# Mutating a minibinder against a MerR-type helix-turn-helix protein

The binder covers a mostly helical surface on an HTH MerR-type domain-containing protein, where charged side chains lie among aromatic and aliphatic ones. The starting design has 93 residues and faces the target mainly with its second helix.

Target sequence: MKIGELARLAGTNVETIRYYERDGLLPVPARSEGNYRIYGDAHVQRLSFIRRCRSLDMTLDEIRVLLHFKESPQENCADVNRLLDRHIGHVAQRMQELQELESQLKDLRERCDEGRDAAHCGILDGLSQAIVHSEKTVSHVQGTHRSSLAKGNQGNQV

Starting binder: RPSRLSRAELERLVRRLRREGARHASSRRAQDYEDLAILAAGVADMDDDDDDDDEEERRRLRRRFRRAIRRFIRLNGDAVDDELFRLIMRLLQ

Predicted complex (target, then binder):
């Protein structure tokens, strides 16, 4: 099949197929008598596998490891299990960071009652208090946005 | 409008994106570098297509690339190396 049909069947873009081919993630396609590239079912299956791995937040380098194992049936599954365990660990850490962010936003939201003006808004006070506690040298905080306050605690997060 | 980067500059951008992206372990950020590299390589390749009549496909790919650049800078701009940032910013201006 031609590259356009492969892209449609695999649910992928033509530029992605060409990149995977040049990066060695896809095998070189066969050539027709007219010297056109011919893609087959093996390409469809490999693209579907790569797309599945990408949907799980895997990098191309991680997918390359999985593809090598898939084509080397004598190898021990322990390497695949270790790769997956590391990936699960990264995802779990990201989930924890997002849960912490959600909790901080909920706490800020609970500080502001409806019907109060901006001068009495607990959200703005909460953000200002965090800035004051971390920087005592400034008499007024420059008009840096709320994203600046989130950045001010840049240790192990974001 | 016209590309500000030649094919050679786009290929250098691809190499920089892949190199810098590989410094990020298994993360959303590493995928963002990879996805942008894929689009940049696609744009570089379209200028060599001699039998393609579809100018609309070229325009669509360039629009996707510009949109992807804006998204990439919004999400990752604080982490991008200065040389890579300058290359990317030329594509937006």
């Amino acid at each position: 099949m031609k590259i356009g049909e492969l892209a449609r069947l695999a649910g992928t873009n033509v530029e992605t197929i060409r990149y995977y081919e040049r990066d060695g993630l896809l095998p070189v396609p066969a050539r027709s008598e007219g010297n056109y590239r011919i893609y087959g079912d093996a390409h469809v299956q490999r693209l579907s596998f790569i797309r599945r791995c990408r949907s799980l937040d895997m990098t191309l380098d991680e997918i390359r490891v999985l593809l090598h194992f898939k084509e080397s049936p004598q190898e021990n599954c322990a390497d695949v299990n270790r790769l997956l365990d590391r990936h699960i660990g990264h995802v779990a850490q990201r989930m924890q960071e997002l849960q912490e962010l959600e909790s901080q936003l909920k706490d800020l939201r609970e500080r502001c009652d409806e019907g109060r003006d901006a001068a009495h808004c607990g959200i703005l006070d909460g953000l200002s208090q965090a800035i004051v506690h971390s920087e005592k040298t400034v008499s007024h905080v420059q008009g840096t946005h709320r994203s600046s306050l989130a950045k001010g605690n840049q240790g192990n997060q974001v | 409008r016209p590309s500000r980067l030649s094919r050679a500059e786009l290929e250098r951008l691809v190499r920089r994106l892949r190199r810098e992206g590989a410094r990020h372990a298994s993360s959303r950020r590493a995928q963002d570098y990879e996805d942008l590299a894929i689009l940049a390589a696609g744009v570089a390749d379209m200028d060599d297509d001699d039998d393609d009549d579809d100018e609309e496909e070229r325009r669509r790919l360039r629009r996707r690339f510009r949109r992807a650049i804006r998204r990439f800078i919004r999400l990752n701009g604080d982490a991008v190396d200065d040389e890579l940032f300058r290359l990317i910013m030329r594509l937006l201006q």

All structures and outcomes here are computed, and none is confirmed by experiment. Each candidate is built on, and compared with, the baseline: the best design up to that point. Residues belong to the binder unless marked as the target's.

## 1. Arg18→Glu and Leu75→Glu

This candidate is predicted to bind more tightly and becomes the baseline. In helix 1, Glu18 keeps the hydrogen bond to target Tyr19 but gives up arginine's salt bridges to target Asp23 and Asp61 and its packing on target Leu60. Position 75 makes no steady contact. Relief from nearby target Arg64's positive charge may compensate, as may a new salt bridge from Asp45 to target Arg22.

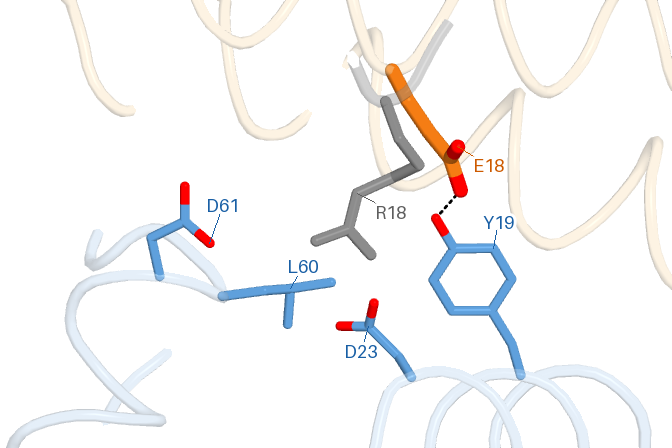
Arg18→Glu beside target Tyr19, Asp23, Leu60 and Asp61, with the old side chain gray, the new one orange and target residues blue. The close-ups each come from a single predicted structure, whose polar contacts are dashed; only those that persist from model to model count as bonds in the text.

## 2. Ala37→Val, Asp49→Glu and Asp82→Pro

Predicted binding is essentially unchanged, so the baseline stays. Val37 in helix 2 rests against target Tyr19, which alanine only grazed, while the other two positions stay off the interface. The binder shifts and Asp45 loses its salt bridge, possibly cancelling any gain.

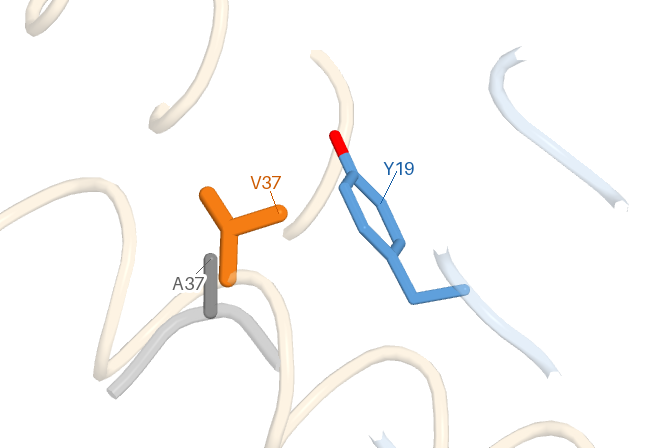
Ala37→Val beside target Tyr19.

## 3. Ser6→Leu, Gln31→Lys and Asp50→Pro

Predicted binding improves, and all three mutations carry forward. In helix 2, Gln31 hydrogen-bonded to the backbone of target Arg54 and Met58. Lys31 loses those bonds and brings like charge near target Arg54, yet still packs against it and target Asp57. Leu6 and Pro50 make no steady contact. The binder repositions and Ser27 gains a hydrogen bond to target Glu62, which may explain the gain.

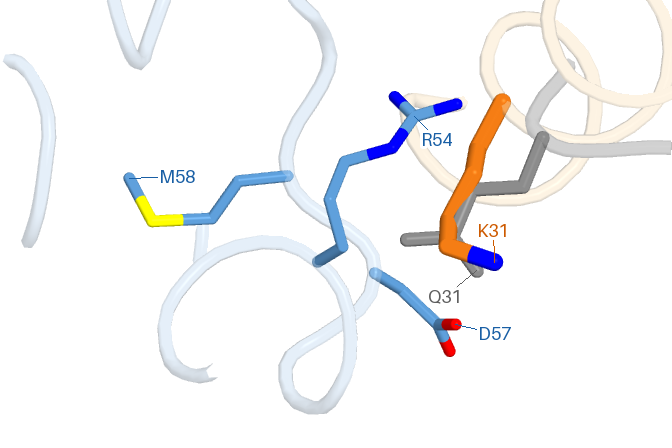
Gln31→Lys with target Arg54, Asp57 and Met58.

## 4. Ser27→Pro, Ala41→Gln and Asp49→Glu

The candidate is predicted to bind more weakly and is dropped. Pro27 lies against target His87 and His90 but has no hydroxyl to offer target Glu62. Gln41 keeps alanine's contact with target Tyr19 and adds a hydrogen bond to target Arg22, while Glu49 brushes target Arg18. These additions apparently cannot offset the lost bond and altered pose.

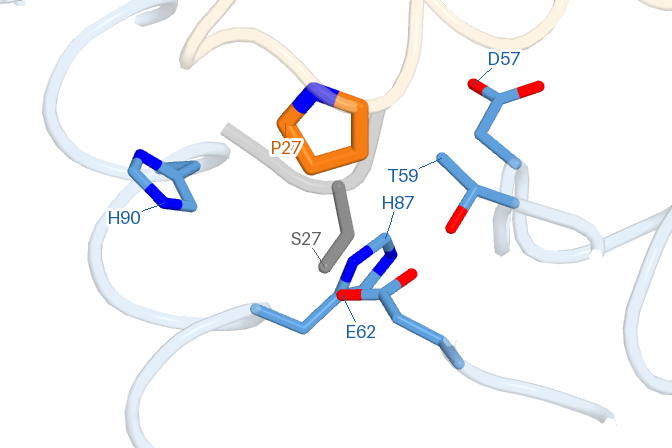
Ser27→Pro with target Asp57, Thr59, Glu62, His87 and His90.

## 5. Ser27→Gln, Ile38→Ser and Arg64→Gln

Predicted binding is greatly reduced, and the baseline stands. No reliable placement emerges, so only the old contacts can guide us. Ser27 bonded to target Glu62, Ile38 packed against target Thr16 and Tyr19, and Arg64 in helix 3 paired with target Glu15. Losing hydrophobic bulk and a charge pair together is plausibly costly.

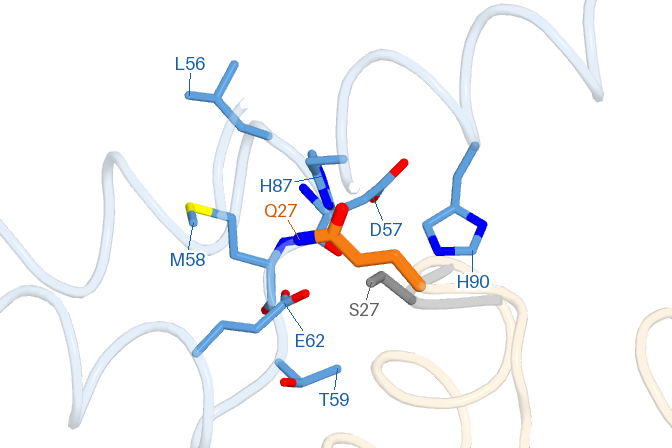
Ser27→Gln laid onto the baseline pose, near target Thr59, Glu62, His87 and His90.

## 6. Lys31→Met, Asp35→Leu and Leu61→Arg

This combination is predicted to bind far more weakly and is discarded. Its position on the target is uncertain. Leucine cannot reproduce Asp35's salt bridge to target Arg54, a reasonable suspect. However, Lys31 also packed there and Leu61 grazed target Glu15, so the blame cannot be assigned.

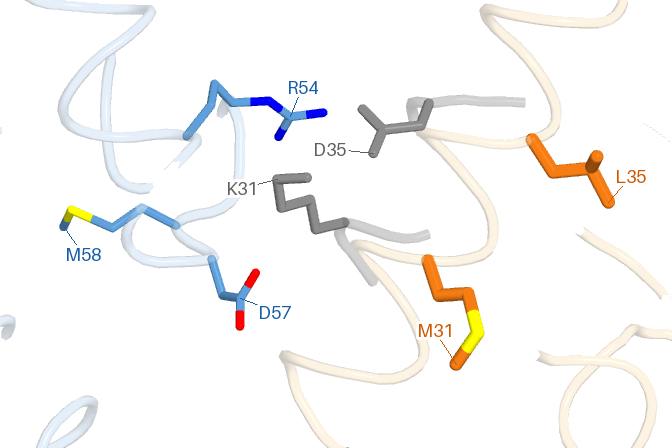
Lys31→Met and Asp35→Leu laid onto the baseline pose, with target Arg54, Asp57 and Met58.

## 7. Leu61→Val and Asp78→Gly

Predicted binding stays about level, and neither mutation is kept. Both sit in helix 3. Valine skims target Glu15 just as leucine did, and glycine gives up only glancing contacts with target Arg146 and Gln157. Such marginal contacts seem to contribute little.

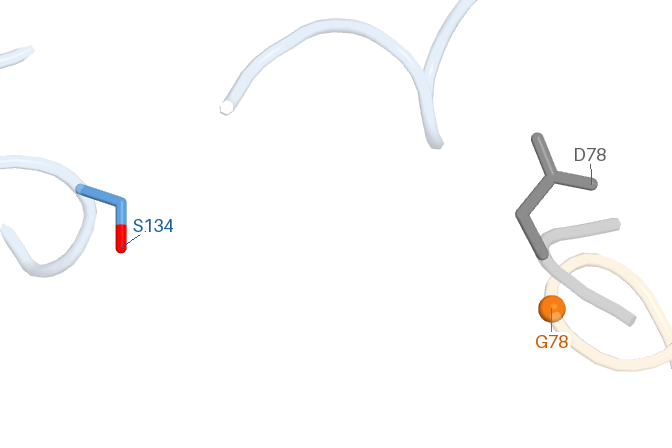
Asp78→Gly shown with target Ser134.

## 8. Glu34→Ala and Gly77→Tyr

Predicted binding falls sharply, leaving the baseline in place. From helix 2, Glu34 formed a salt bridge with target Arg54, packed against target Thr59 and Leu60, and accepted a hydrogen bond from that leucine's backbone. Alanine lacks both the reach and the carboxylate, and only skims the site. Tyr77 makes no steady contact, pointing toward position 34 as the cause.

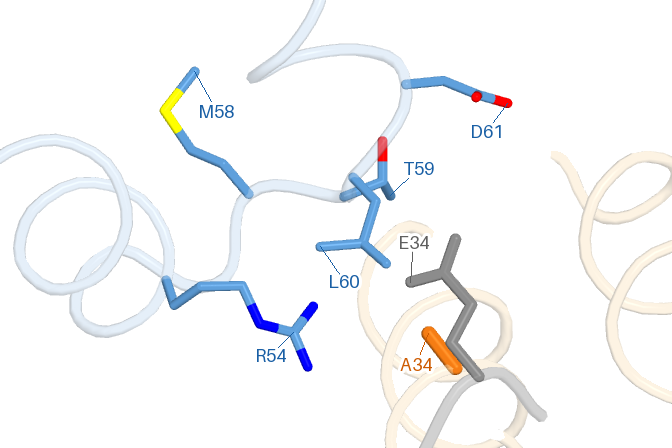
Glu34→Ala with target Arg54, Met58, Thr59, Leu60 and Asp61.

## 9. Val14→Ile, Lys31→Arg and Ile38→Glu

The candidate is predicted to bind much more weakly and is set aside. The complex has no dependable arrangement. Val14 only brushed target Tyr19, and Arg31 retains lysine's charge. The most drastic change puts a carboxylate where Ile38 packed against target Thr16 and Tyr19, probably a poor match for that spot.

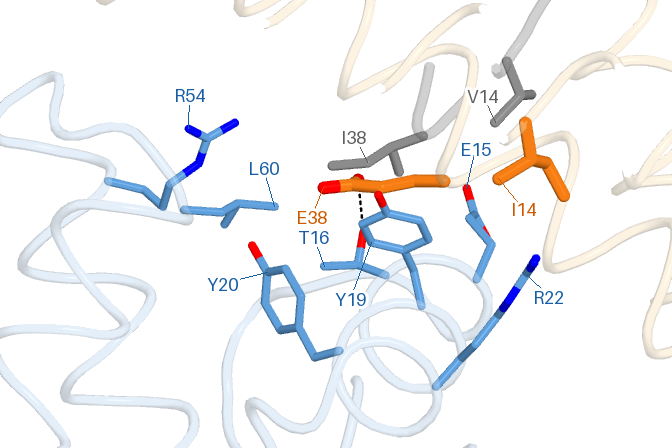
Ile38→Glu and Val14→Ile near target Glu15, Thr16, Tyr19 and Tyr20.

## 10. Ala30→Tyr and Ile38→Val

Predicted binding is reduced, so the baseline holds. Where alanine grazed target Thr59, Tyr30 packs against it and target Arg54 and bonds to the backbone of target Leu60. Val38 preserves isoleucine's contacts and also meets target Glu15. But the binder moves, separating Ser27 from target Glu62 and Lys31 from target Arg54. New contacts can come at the expense of existing ones.

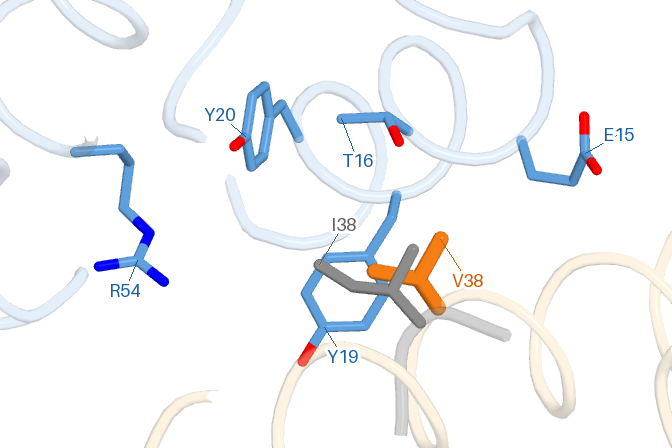
Ile38→Val with target Glu15, Thr16, Tyr19, Tyr20 and Arg54.

## 11. Glu34→Ala, Ala41→Phe and Phe85→Ile

A large drop in predicted binding rules this candidate out. Ala34 retains only a faint contact with target Leu60. Phe41 extends alanine's packing on target Tyr19 to target Arg18 and Arg22, and position 85 stays off the interface. The added aromatic surface does not appear to replace Glu34's polar interactions.

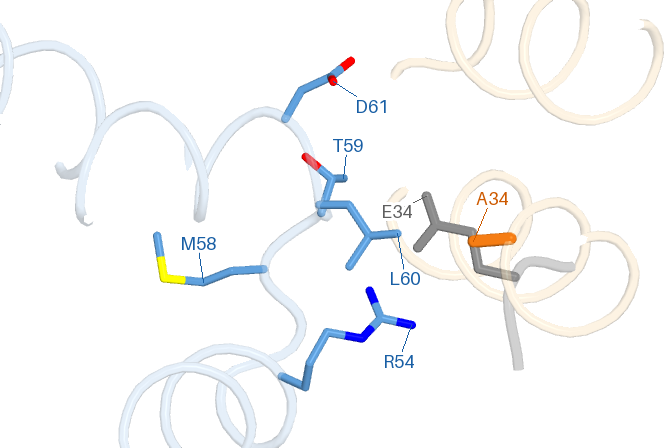
Glu34→Ala beside target Arg54, Thr59 and Leu60.

## 12. Arg28→Tyr, Ala37→Ile and Ile73→Glu

This trio is predicted to bind far more weakly and is not retained. Arg28 packed against target Asp57, with like charge near target Arg94. Tyr28 instead lies along target His90, Gln93, Arg94 and Glu97, hydrogen-bonding to the last, and Ile37 packs against target Tyr19. These contacts do not explain the loss, though Ser27's bond disappears as the binder shifts. Glu73 has no steady target contact, but replacing a hydrophobic residue there might disturb the binder's fold.

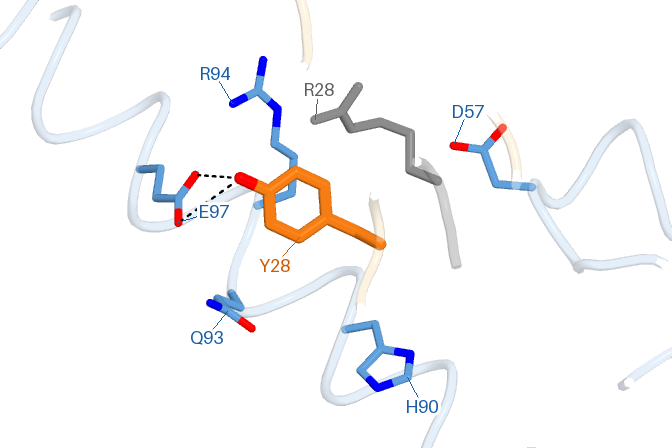
Arg28→Tyr with target Asp57, His90, Gln93, Arg94 and Glu97.

## 13. Lys31→Asn and Asp81→Thr

Predicted binding weakens, and the baseline remains. Asn31 removes lysine's like charge and hydrogen-bonds to target Arg54 and Asp57, which looks favorable locally. Loop position 81 makes no steady contact. The cost may lie in the shifted pose, which breaks Ser27's bond and brings Glu18 near negatively charged target Asp23.

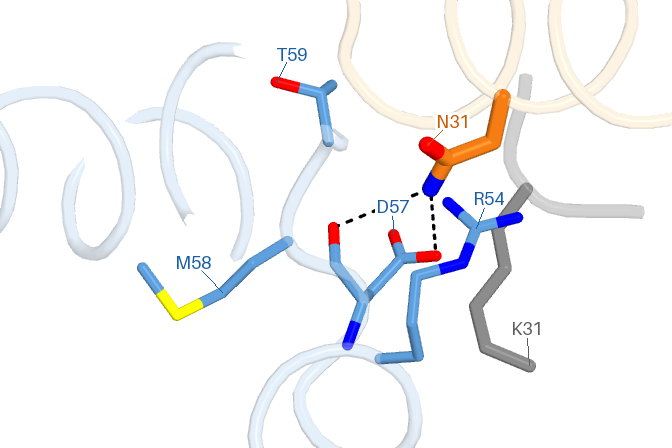
Lys31→Asn with target Arg54, Asp57, Met58 and Thr59.

## 14. Ala30→Glu and Lys31→Arg

The pair is predicted to bind more weakly and is left behind. Arg31 gains a salt bridge to target Asp57 but stops packing against target Arg54, whose positive charge remains close. Glu30 rests on target Thr59 yet approaches acidic target Asp61. That repulsion, along with the loss of Ser27's bond, may outweigh the new bridge.

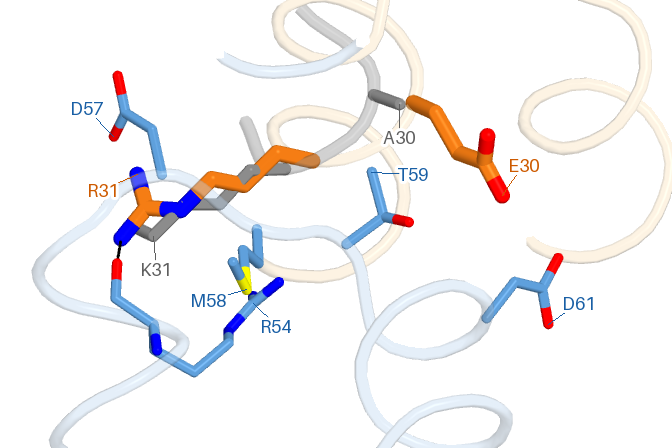
Lys31→Arg and Ala30→Glu near target Arg54, Asp57, Thr59 and Asp61.

## 15. Ala25→Trp and Arg74→Ile

Predicted binding is reduced, and the baseline is kept. In the loop before helix 2, Ala25's backbone hydrogen-bonded to target His90. Tryptophan trades this for packing on target His90 and Gln93, while position 74 stays off the interface. The bulky ring may displace the binder: Ser27 loses its bond, though Asp49 gains salt bridges to target Arg18 and Arg37.

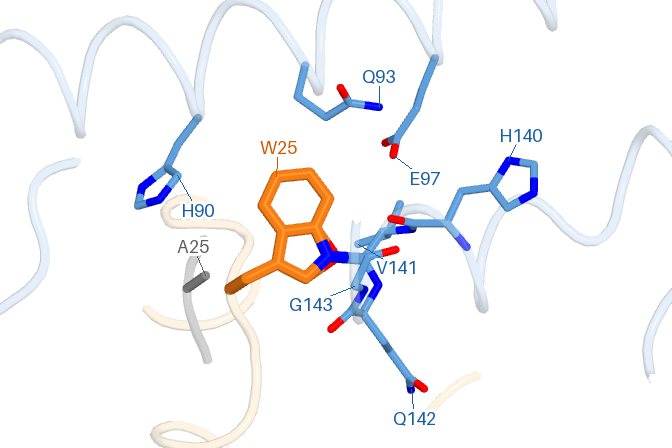
Ala25→Trp near target His90, Gln93 and Glu97.

## 16. Glu34→Ala and Asp82→Tyr

This candidate is predicted to bind much more weakly and is rejected. Neither new residue contacts the target steadily, and Glu34's salt bridge and hydrogen bond are gone. Glu34→Ala gives a large predicted loss with different companion mutations each time, which strongly suggests that the glutamate anchors the interface.

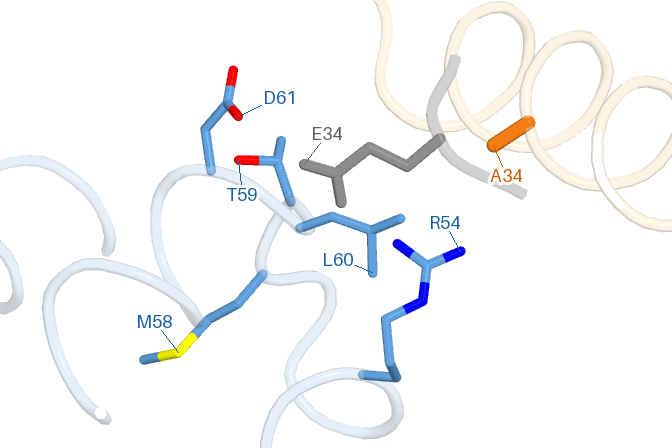
Glu34→Ala near target Arg54, Met58, Thr59 and Leu60.

## 17. Asp53→Met and Val80→Leu

Predicted binding improves, making this the new baseline. Asp53 had no steady contact, whereas Met53 reaches from its loop to pack against target Val14, a good hydrophobic match. Position 80 remains off the interface. As the binder shifts, Asp52 packs against target Ile3 and pairs with target Arg18, which also hydrogen-bonds with Asp45. The gain plausibly comes from this loop engaging the target, though neither mutation is tested alone.

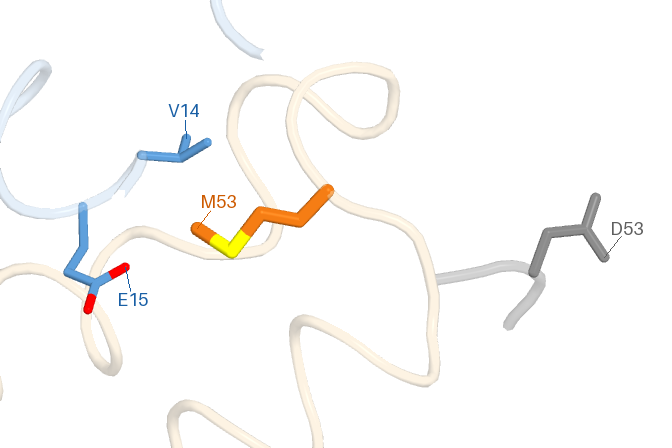
Asp53→Met with target Val14 and Glu15, the old binder laid onto the new pose.

## The final design and what the target wants

Candidate 17 is the best overall and is predicted to bind far more tightly than the start. It carries Ser6→Leu, Arg18→Glu, Gln31→Lys, Asp50→Pro, Asp53→Met, Leu75→Glu and Val80→Leu.

Final binder: RPSRLLRAELERLVRRLEREGARHASSRRAKDYEDLAILAAGVADMDDDPDDMDEEERRRLRRRFRRAIRRFIRENGDALDDELFRLIMRLLQ

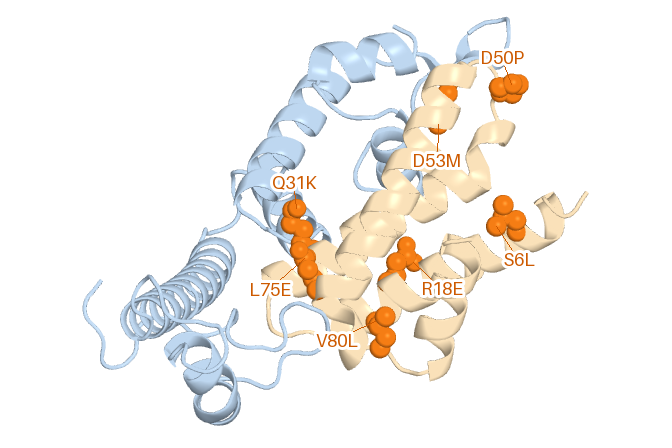
The final complex, with the target pale blue, the binder pale orange and side chains that differ from the start as orange spheres.

The predictions favor acidic side chains facing target Arg54. Glu34 has the strongest support and also bonds to the backbone of target Leu60, with Asp35 as a likely partner. They favor a hydrophobic residue such as Ile38 against target Thr16 and Tyr19, with Ala41 alongside and Arg64 pairing with target Glu15, though this evidence comes from combined mutations.

At one end of helix 2, the preferred arrangement has Ser27 bonding to target Glu62 and Lys31 packing against target Arg54 and Asp57. Beyond the other end, it has Met53 on target Val14 and Asp52 between target Arg18 and Arg37.

The predictions argue against alanine at position 34, polar or charged residues at 38, and larger side chains at 25 or 30. Be wary of any added contact that moves the binder off the interactions it already has.